User: The target is 4-hydroxybenzoyl-CoA thioesterase from Alphaproteobacteria. Where does my 63-residue minibinder sit on it?

Target: MQSFLIREHRIEWGQCDPAGIVFAPRFIDMFAESTILLFEAAGLPRKRDMLAQMGVVGFPLVDLSARFTSPASYGDVVRIEADAPIFGNSSFTIAHRILLGDRLCVEGTEKRVWTVASPGSPSGLRSAPVPQDVRARFAGSQ

Starting binder: MEIIKWSEYVTAIIYRDENGNVPIIDLITKDGRQVRLRLHFVGYGLTRAEVLAIIDSMEKELN

This is the structural model for those sequences.
Amino acid sequence: MQSFLIREHRIEWGQCDPAGIVFAPRFIDMFAESTILLFEAAGLPRKRDMLAQMGVVGFPLVDLSARFTSPASYGDVVRIEADAPIFGNSSFTIAHRILLGDRLCVEGTEKRVWTVASPGSPSGLRSAPVPQDVRARFAGSQ
Amino acid sequence: MEIIKWSEYVTAIIYRDENGNVPIIDLITKDGRQVRLRLHFVGYGLTRAEVLAIIDSMEKELN
């Protein structure tokens, strides 16, 4: 298994509690940001352009699992890793890790649903199969 | 189990898994959408402030 996206991030004061320790929801925010960046790195349009260019409204979260094993602090430089998505029919799952050196701070998985505009439906939205050309962008990551 | 009417649109249900070990937060919208978060902590726990901030952040994604 190999990460598809790796980035470094210096923990900012605004991400911490008054003791200077990362406020746990900020790790979850880092997963969501990695998911956006992962698709951009694979060559898809920026999230704000996906509706106009692909008819994609977004990929709402439906399940999150996270295991918090070690804190990180203000000024730490963490490594944020995201794996290539594992695709279901209309869903995908991305595994994430946030590390300080060799120490795992948090690991988790996001399950999200590929969602398109559907003007004829009650909500105007529907789940849709992930397109083959999207899936193909990650096939070499195995 | 704790049930919080977060807004007119979103209800949060906070509980633990069947073994009592893993906190779970279910967010359920009025129109039937659902997000489930399983948040396991090793060696330290979530504060209530952190739980509420997670719900707030996820509610913004639902809207």

Reply: The binder's fourth strand pairs with the target strand running from Val62 to Phe68. Its helix lies against target Phe23, Ala24, Pro25, Ile28 and Asp29, and reaches Arg112. All structures and binding changes here are computed, not measured.

User: What does the binder mutation R36Q do to the interaction?

Reply: It is predicted to loosen it. Binder Arg36, in the pairing strand, makes backbone hydrogen bonds with target Val62 and Leu64, and glutamine keeps only the Leu64 link. The side chain may help position this end of the strand.

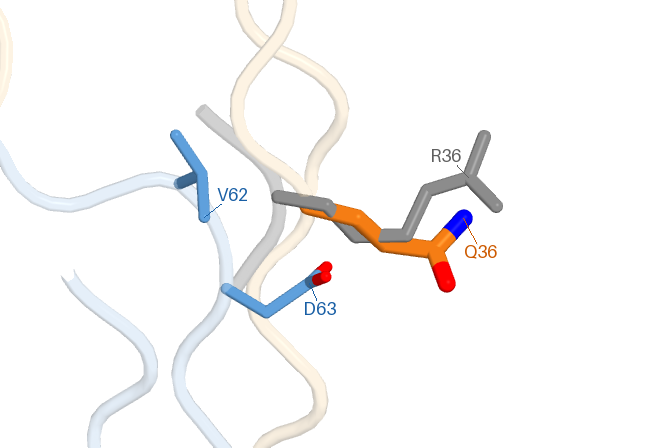
R36Q beside target Val62 and Asp63, with the old side chain gray, the new one orange and target residues blue. These views use one predicted model apiece and draw its polar contacts as dashes; the text counts only contacts that most of the models share.

User: Claim: the A53V variant binds better than the best design so far. Agree or disagree?

Reply: Disagree; it is predicted to bind worse. Either residue at this helix position touches target Phe23 and Pro25, but binder Ser57 loses its hydrogen bond to target Asp29. Valine branches close to the backbone and may sit awkwardly in the helix.

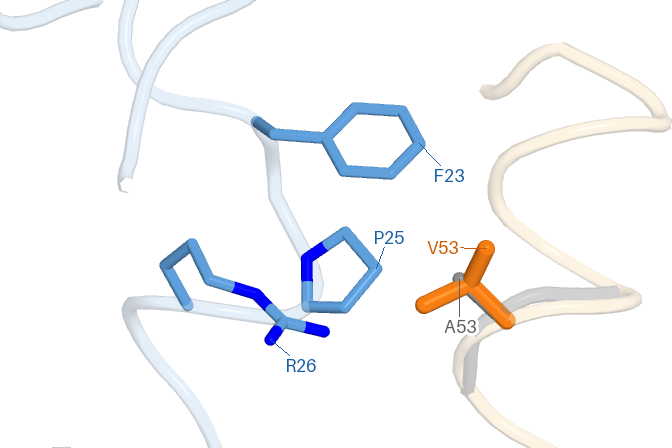
A53V with target Phe23, Pro25 and Arg26.

User: Does Y44R push affinity up or down?

Reply: Up, by prediction, making this the best design so far. Binder Tyr44, in a loop, rests against target Phe68 and Ser70, whereas arginine only grazes target Ala24. These contacts don't explain the gain.

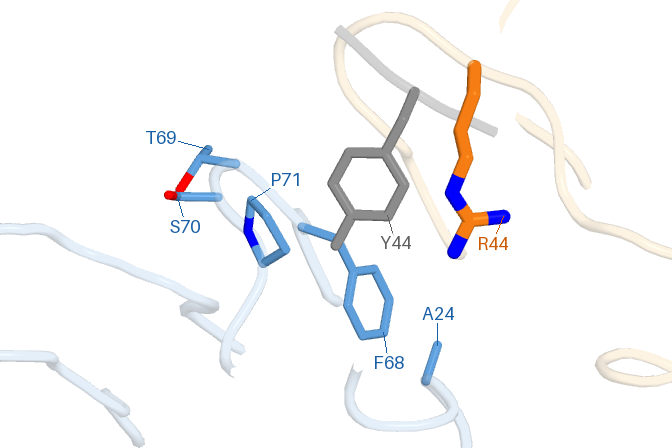
Y44R with target Ala24, Phe68, Thr69, Ser70 and Pro71.

User: How would you class S57Y: stronger binder, weaker binder or no change?

Reply: Weaker, as modelled. In the Y44R design, binder Ser57 just brushes target Arg26 and Asp29. Tyrosine reaches target Pro25, Ile28 and Asp29, hydrogen bonding to the last. Along the same helix, however, binder Ala49 loses target Phe23, and Glu50 stops packing against target Ala24 and Pro25. The bulky ring may unseat the helix.

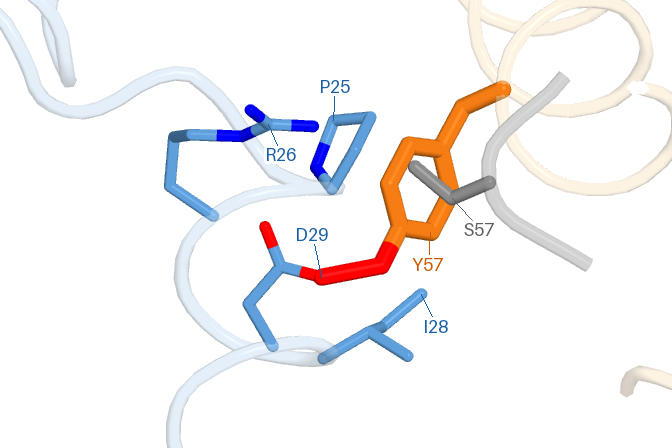
S57Y with target Pro25, Arg26, Ile28 and Asp29.

User: What does I28V in the binder do to the interaction?

Reply: Nothing notable; the predicted interaction holds. Neither residue at this third-strand position keeps steady contact with the target, which may be why trimming it matters little. Isoleucine stays.

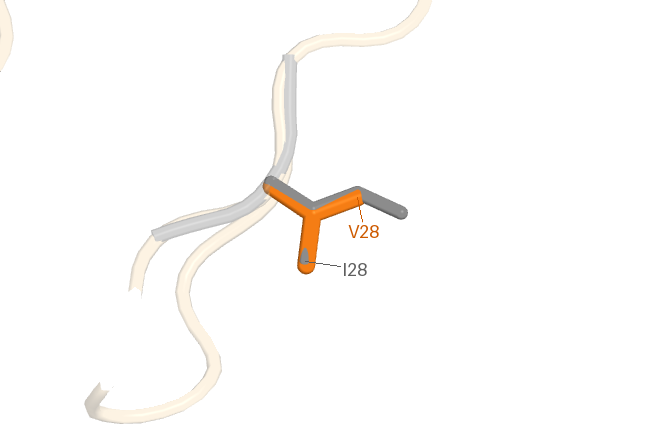
Binder I28V, with no target residue close enough to draw.

User: Suppose I say L37V beats the best design so far. Do you agree?

Reply: No, predicted binding is about equal. In the pairing strand, the shorter valine still meets target Leu64 as leucine does, though binder Glu50 stops packing against target Ala24. The mutation is not adopted.

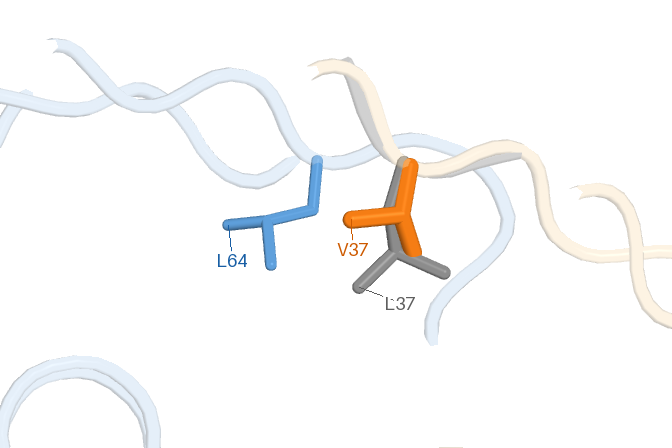
L37V with target Leu64.

User: Which way does H40V move affinity?

Reply: Neither way, the model suggests. This strand position keeps its backbone hydrogen bonds to target Ala66 and Phe68 but loses contact with target Arg67. Binder Leu39 gains target Ile28 and Leu64, while binder Glu50 loses its packing against target Ala24. The changes may offset each other, and histidine stays.

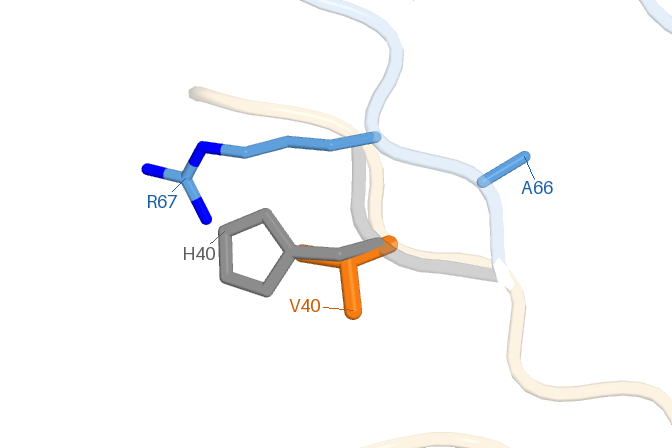
H40V with target Ala66 and Arg67.

User: Sort V35Q for me: stronger, weaker or unchanged?

Reply: Weaker, in the prediction. Binder Val35, early in the pairing strand, nestles against target Leu61 and Val62. Glutamine still touches Leu61 and hydrogen bonds to its backbone, but loses Val62. Although binder Val42 gains target Arg67, a polar amide seems a poor trade beside this hydrophobic patch.

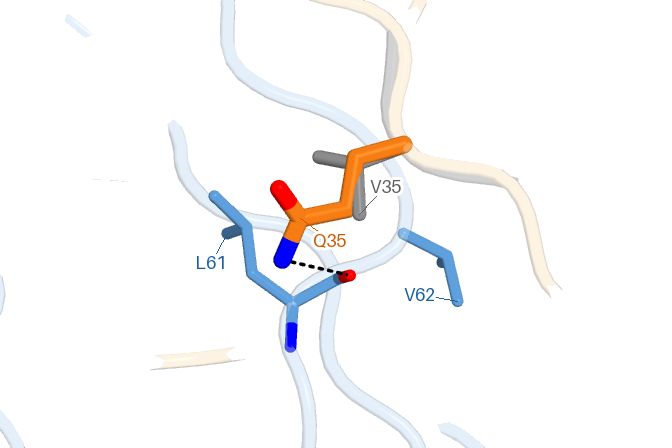
V35Q with target Leu61 and Val62.

User: Say what H40Y does to the interaction.

Reply: The computed interaction stays about the same, so histidine remains. Tyrosine preserves the backbone bonds to target Ala66 and Phe68 and the contact with Arg67, while binder Leu39 again picks up target Ile28 and Leu64. Taken with H40V, this suggests the backbone matters more here than the side chain.

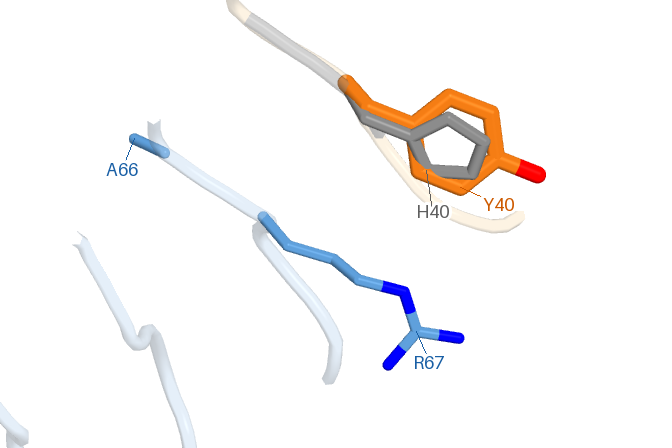
H40Y with target Ala66 and Arg67.

User: Claim: Y15E together with I28V improves on the best design so far. Agree?

Reply: Disagree; expected binding is about equal, and neither is kept. These positions, in the binder's second and third strands, have no lasting target contact before or after. Binder Leu39 loses target Phe68 at no evident cost.

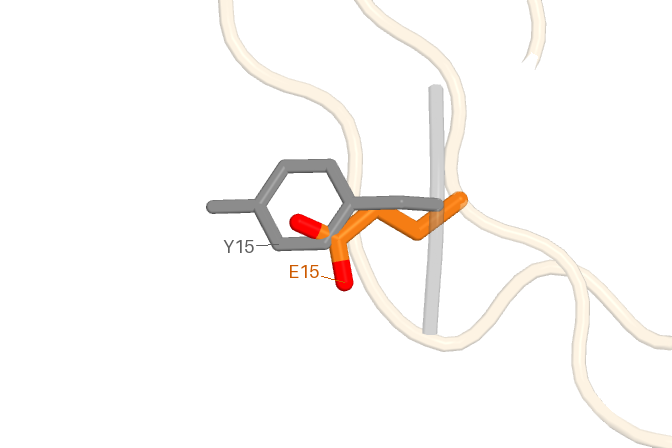
Y15E, with no target residue close enough to draw.

User: Do D31Y and L39M together raise or lower affinity?

Reply: They lower the predicted affinity. Binder loop residue 31 goes from skimming target Ser123 to skimming Pro122. In the pairing strand, Met39 keeps leucine's contact with target Phe68 and adds target Ile28 and Leu64. Yet binder Ala49 and Glu50 lose packing against target Phe23 and Ala24, respectively. Those helix losses may matter, but neither mutation can be blamed alone.

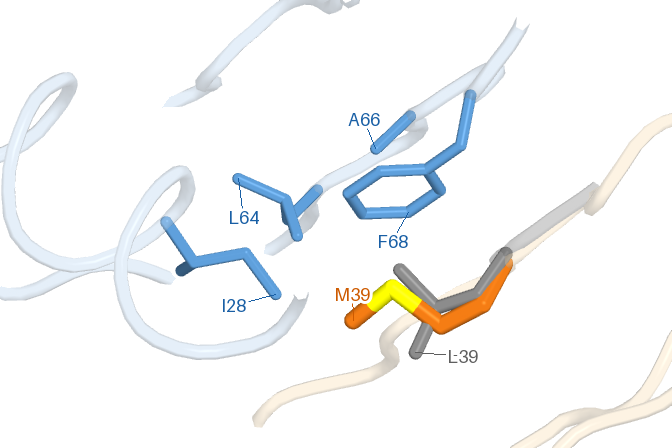
L39M with target Ile28, Leu64, Ala66 and Phe68.

User: Where does R38Y belong: stronger, weaker or no change?

Reply: It is a weaker binder by prediction. Binder Arg38 forms a salt bridge with target Asp63, touches Ser65 and pairs with the backbone of Leu64 and Ala66. With tyrosine the binder shifts, and residue 38 pairs with target Ala66 and Phe68 and touches Arg67. Binder Gln34 now pairs with target Val62 and Leu64, and binder Val35 loses its hydrophobic contacts. The salt bridge probably helps hold the strands in register.

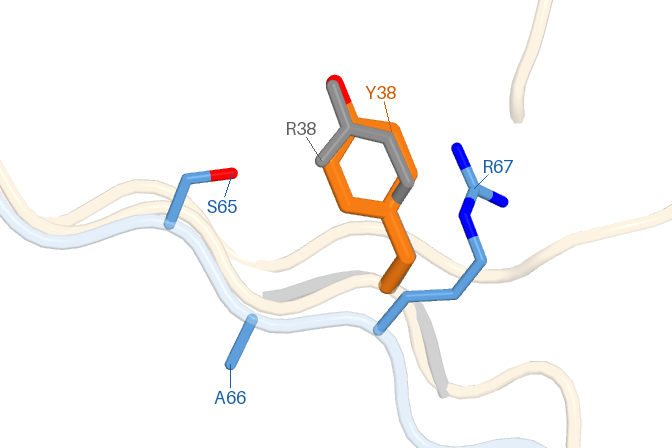
R38Y with target Ser65, Ala66 and Arg67, the old binder laid onto the new pose.

User: How does L37F affect the interaction?

Reply: It tightens the modelled interaction and joins Y44R in the best design so far. Binder Leu37 touches only target Leu64, while phenylalanine also reaches target Ile28 and Leu61. The larger ring plausibly covers more of this hydrophobic surface.

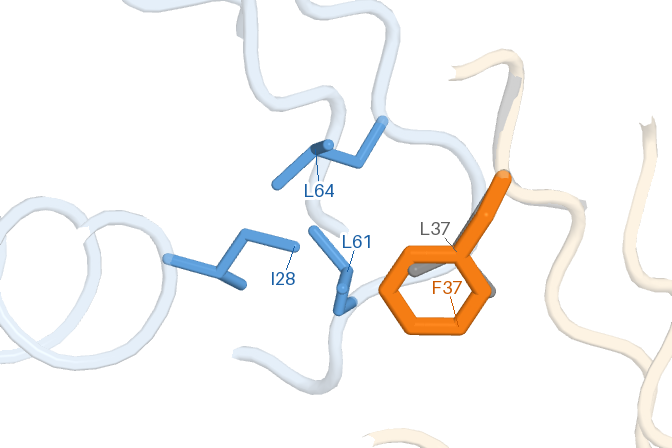
L37F with target Ile28, Leu61 and Leu64.

User: Claim: the reversal R44Y binds better than the best design so far. Agree or disagree?

Reply: Disagree; it is predicted to bind far worse. Binder Arg44 brushes target Ala24, tyrosine brushes target Phe68, and binder Val42 gains target Arg67. Such small differences don't account for so large a drop.

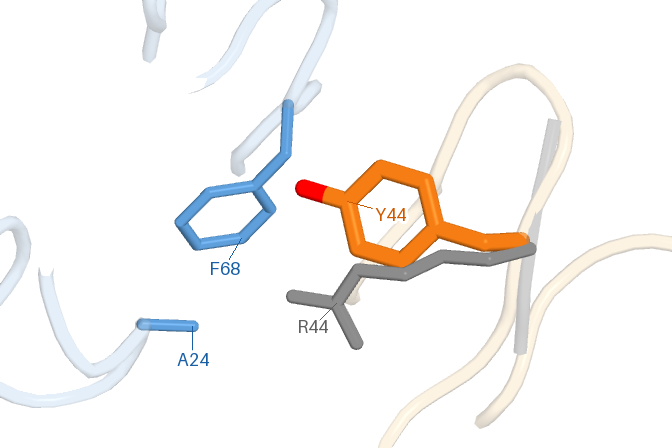
R44Y with target Ala24 and Phe68.

User: Would A53E send affinity up or down?

Reply: In neither direction, as computed, so alanine stays. Glutamate keeps the helix's contacts with target Phe23 and Pro25 and adds a salt bridge to target Arg26. Surface charge pairs often gain little because water competes for them. The result also suggests that valine's trouble here is shape more than size.

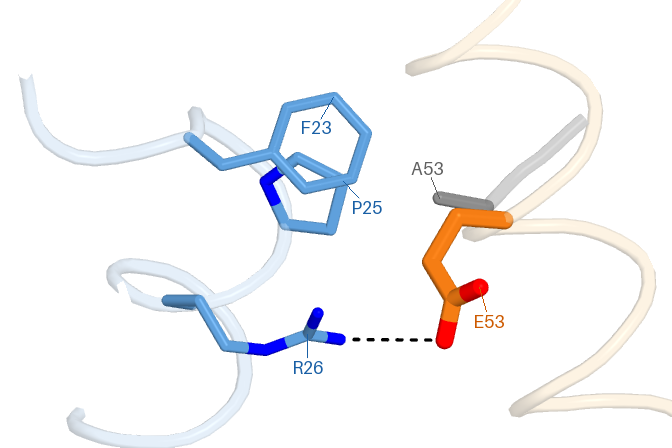
A53E with target Phe23, Pro25 and Arg26.

User: Is the E61L variant stronger, weaker or unchanged?

Reply: It is expected to be weaker. Binder Glu61, late in the helix, forms a salt bridge with target Arg112. Leucine finds no steady partner, and binder Phe37 loses target Ile28. This particular charge pair may anchor the helix end.

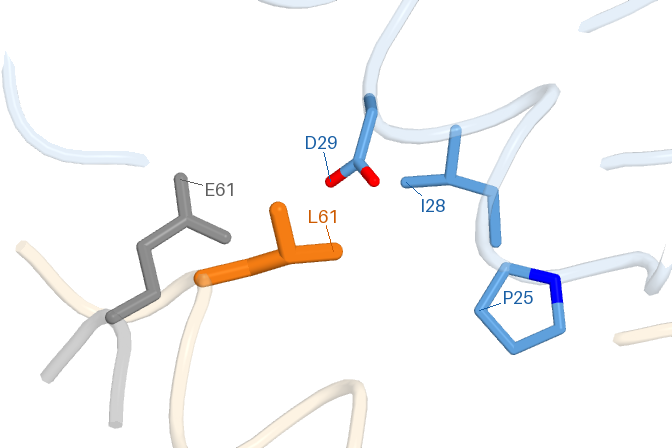
E61L with target Pro25, Ile28 and Asp29, the old binder laid onto the new pose.

User: What do Y9N and F37V together do to the interaction?

Reply: They tighten it in the prediction, giving a new best design so far. Binder loop residue 9 has no steady target contact either way. Val37 gives up the ring's contacts with target Ile28 and Leu61 and only grazes Leu64. Elsewhere, binder Val35 gains target Asp63, binder Val42 gains target Phe68 and binder Met58 gains target Leu64, while binder Leu39 loses Phe68. The interface may settle differently, but neither mutation can take sole credit.

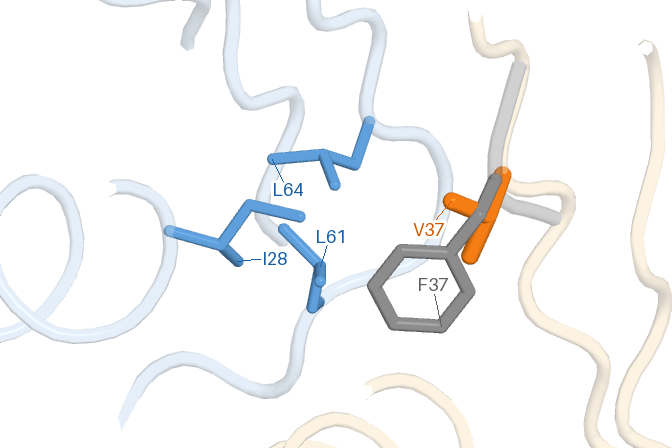
F37V with target Ile28, Leu61 and Leu64.

User: Claim: on this background, R44Y beats the best design so far. Agree?

Reply: Disagree; predicted binding is far worse. Neither loop residue holds a target contact. Binder Phe41 loses target Ala24, while binder Val37 packs against target Leu64 and binder Glu50 gains a hydrogen bond to the Ala24 backbone. The size of the loss remains unexplained.

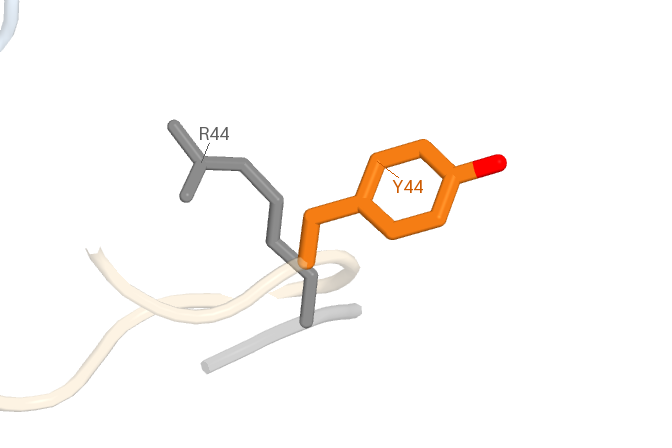
R44Y, with no target residue close enough to draw.

User: Which design comes out best overall?

Reply: The one carrying Y9N, L37V and Y44R relative to the start. It is predicted to bind far better than the starting binder, with a confidently modelled interface.

Final binder: MEIIKWSENVTAIIYRDENGNVPIIDLITKDGRQVRVRLHFVGRGLTRAEVLAIIDSMEKELN

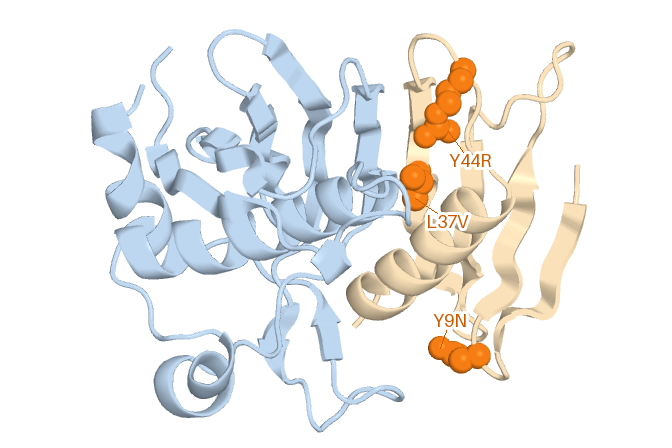
The final complex, with the target pale blue, the binder pale orange and side chains that differ from the start as orange spheres.

User: So what does this target want from a binder?

Reply: The predictions favor a strand whose backbone, at binder positions 36, 38, 40 and 42, pairs with target Val62, Leu64, Ala66 and Phe68. Along it they prefer hydrophobic Val35, arginine at 36, and Arg38 opposite target Asp63, with binder Phe41 lying against target Ala24 and Phe68. Position 40 accepts histidine, valine or tyrosine. Position 37 accommodates several hydrophobic sizes: phenylalanine beats leucine, while valine matches leucine and does best alongside Asn9.

On the binder helix, they favor keeping Ala49, Glu50, Ala53 and Ile54 seated on the patch of target Phe23, Pro25 and Ile28, with small Ser57 by target Asp29, Met58 against target Leu61 and Leu64, and acidic Glu61 facing target Arg112. In the binder loop, they strongly favor arginine over tyrosine at 44, for reasons the contacts don't reveal.

They disfavor glutamine at 35 or 36, valine at 53, a bulky ring at 57, D31Y combined with L39M, and removing the charge at 38 or 61. Extra contacts at one position are no promise of better predicted binding, especially when the helix loses its own.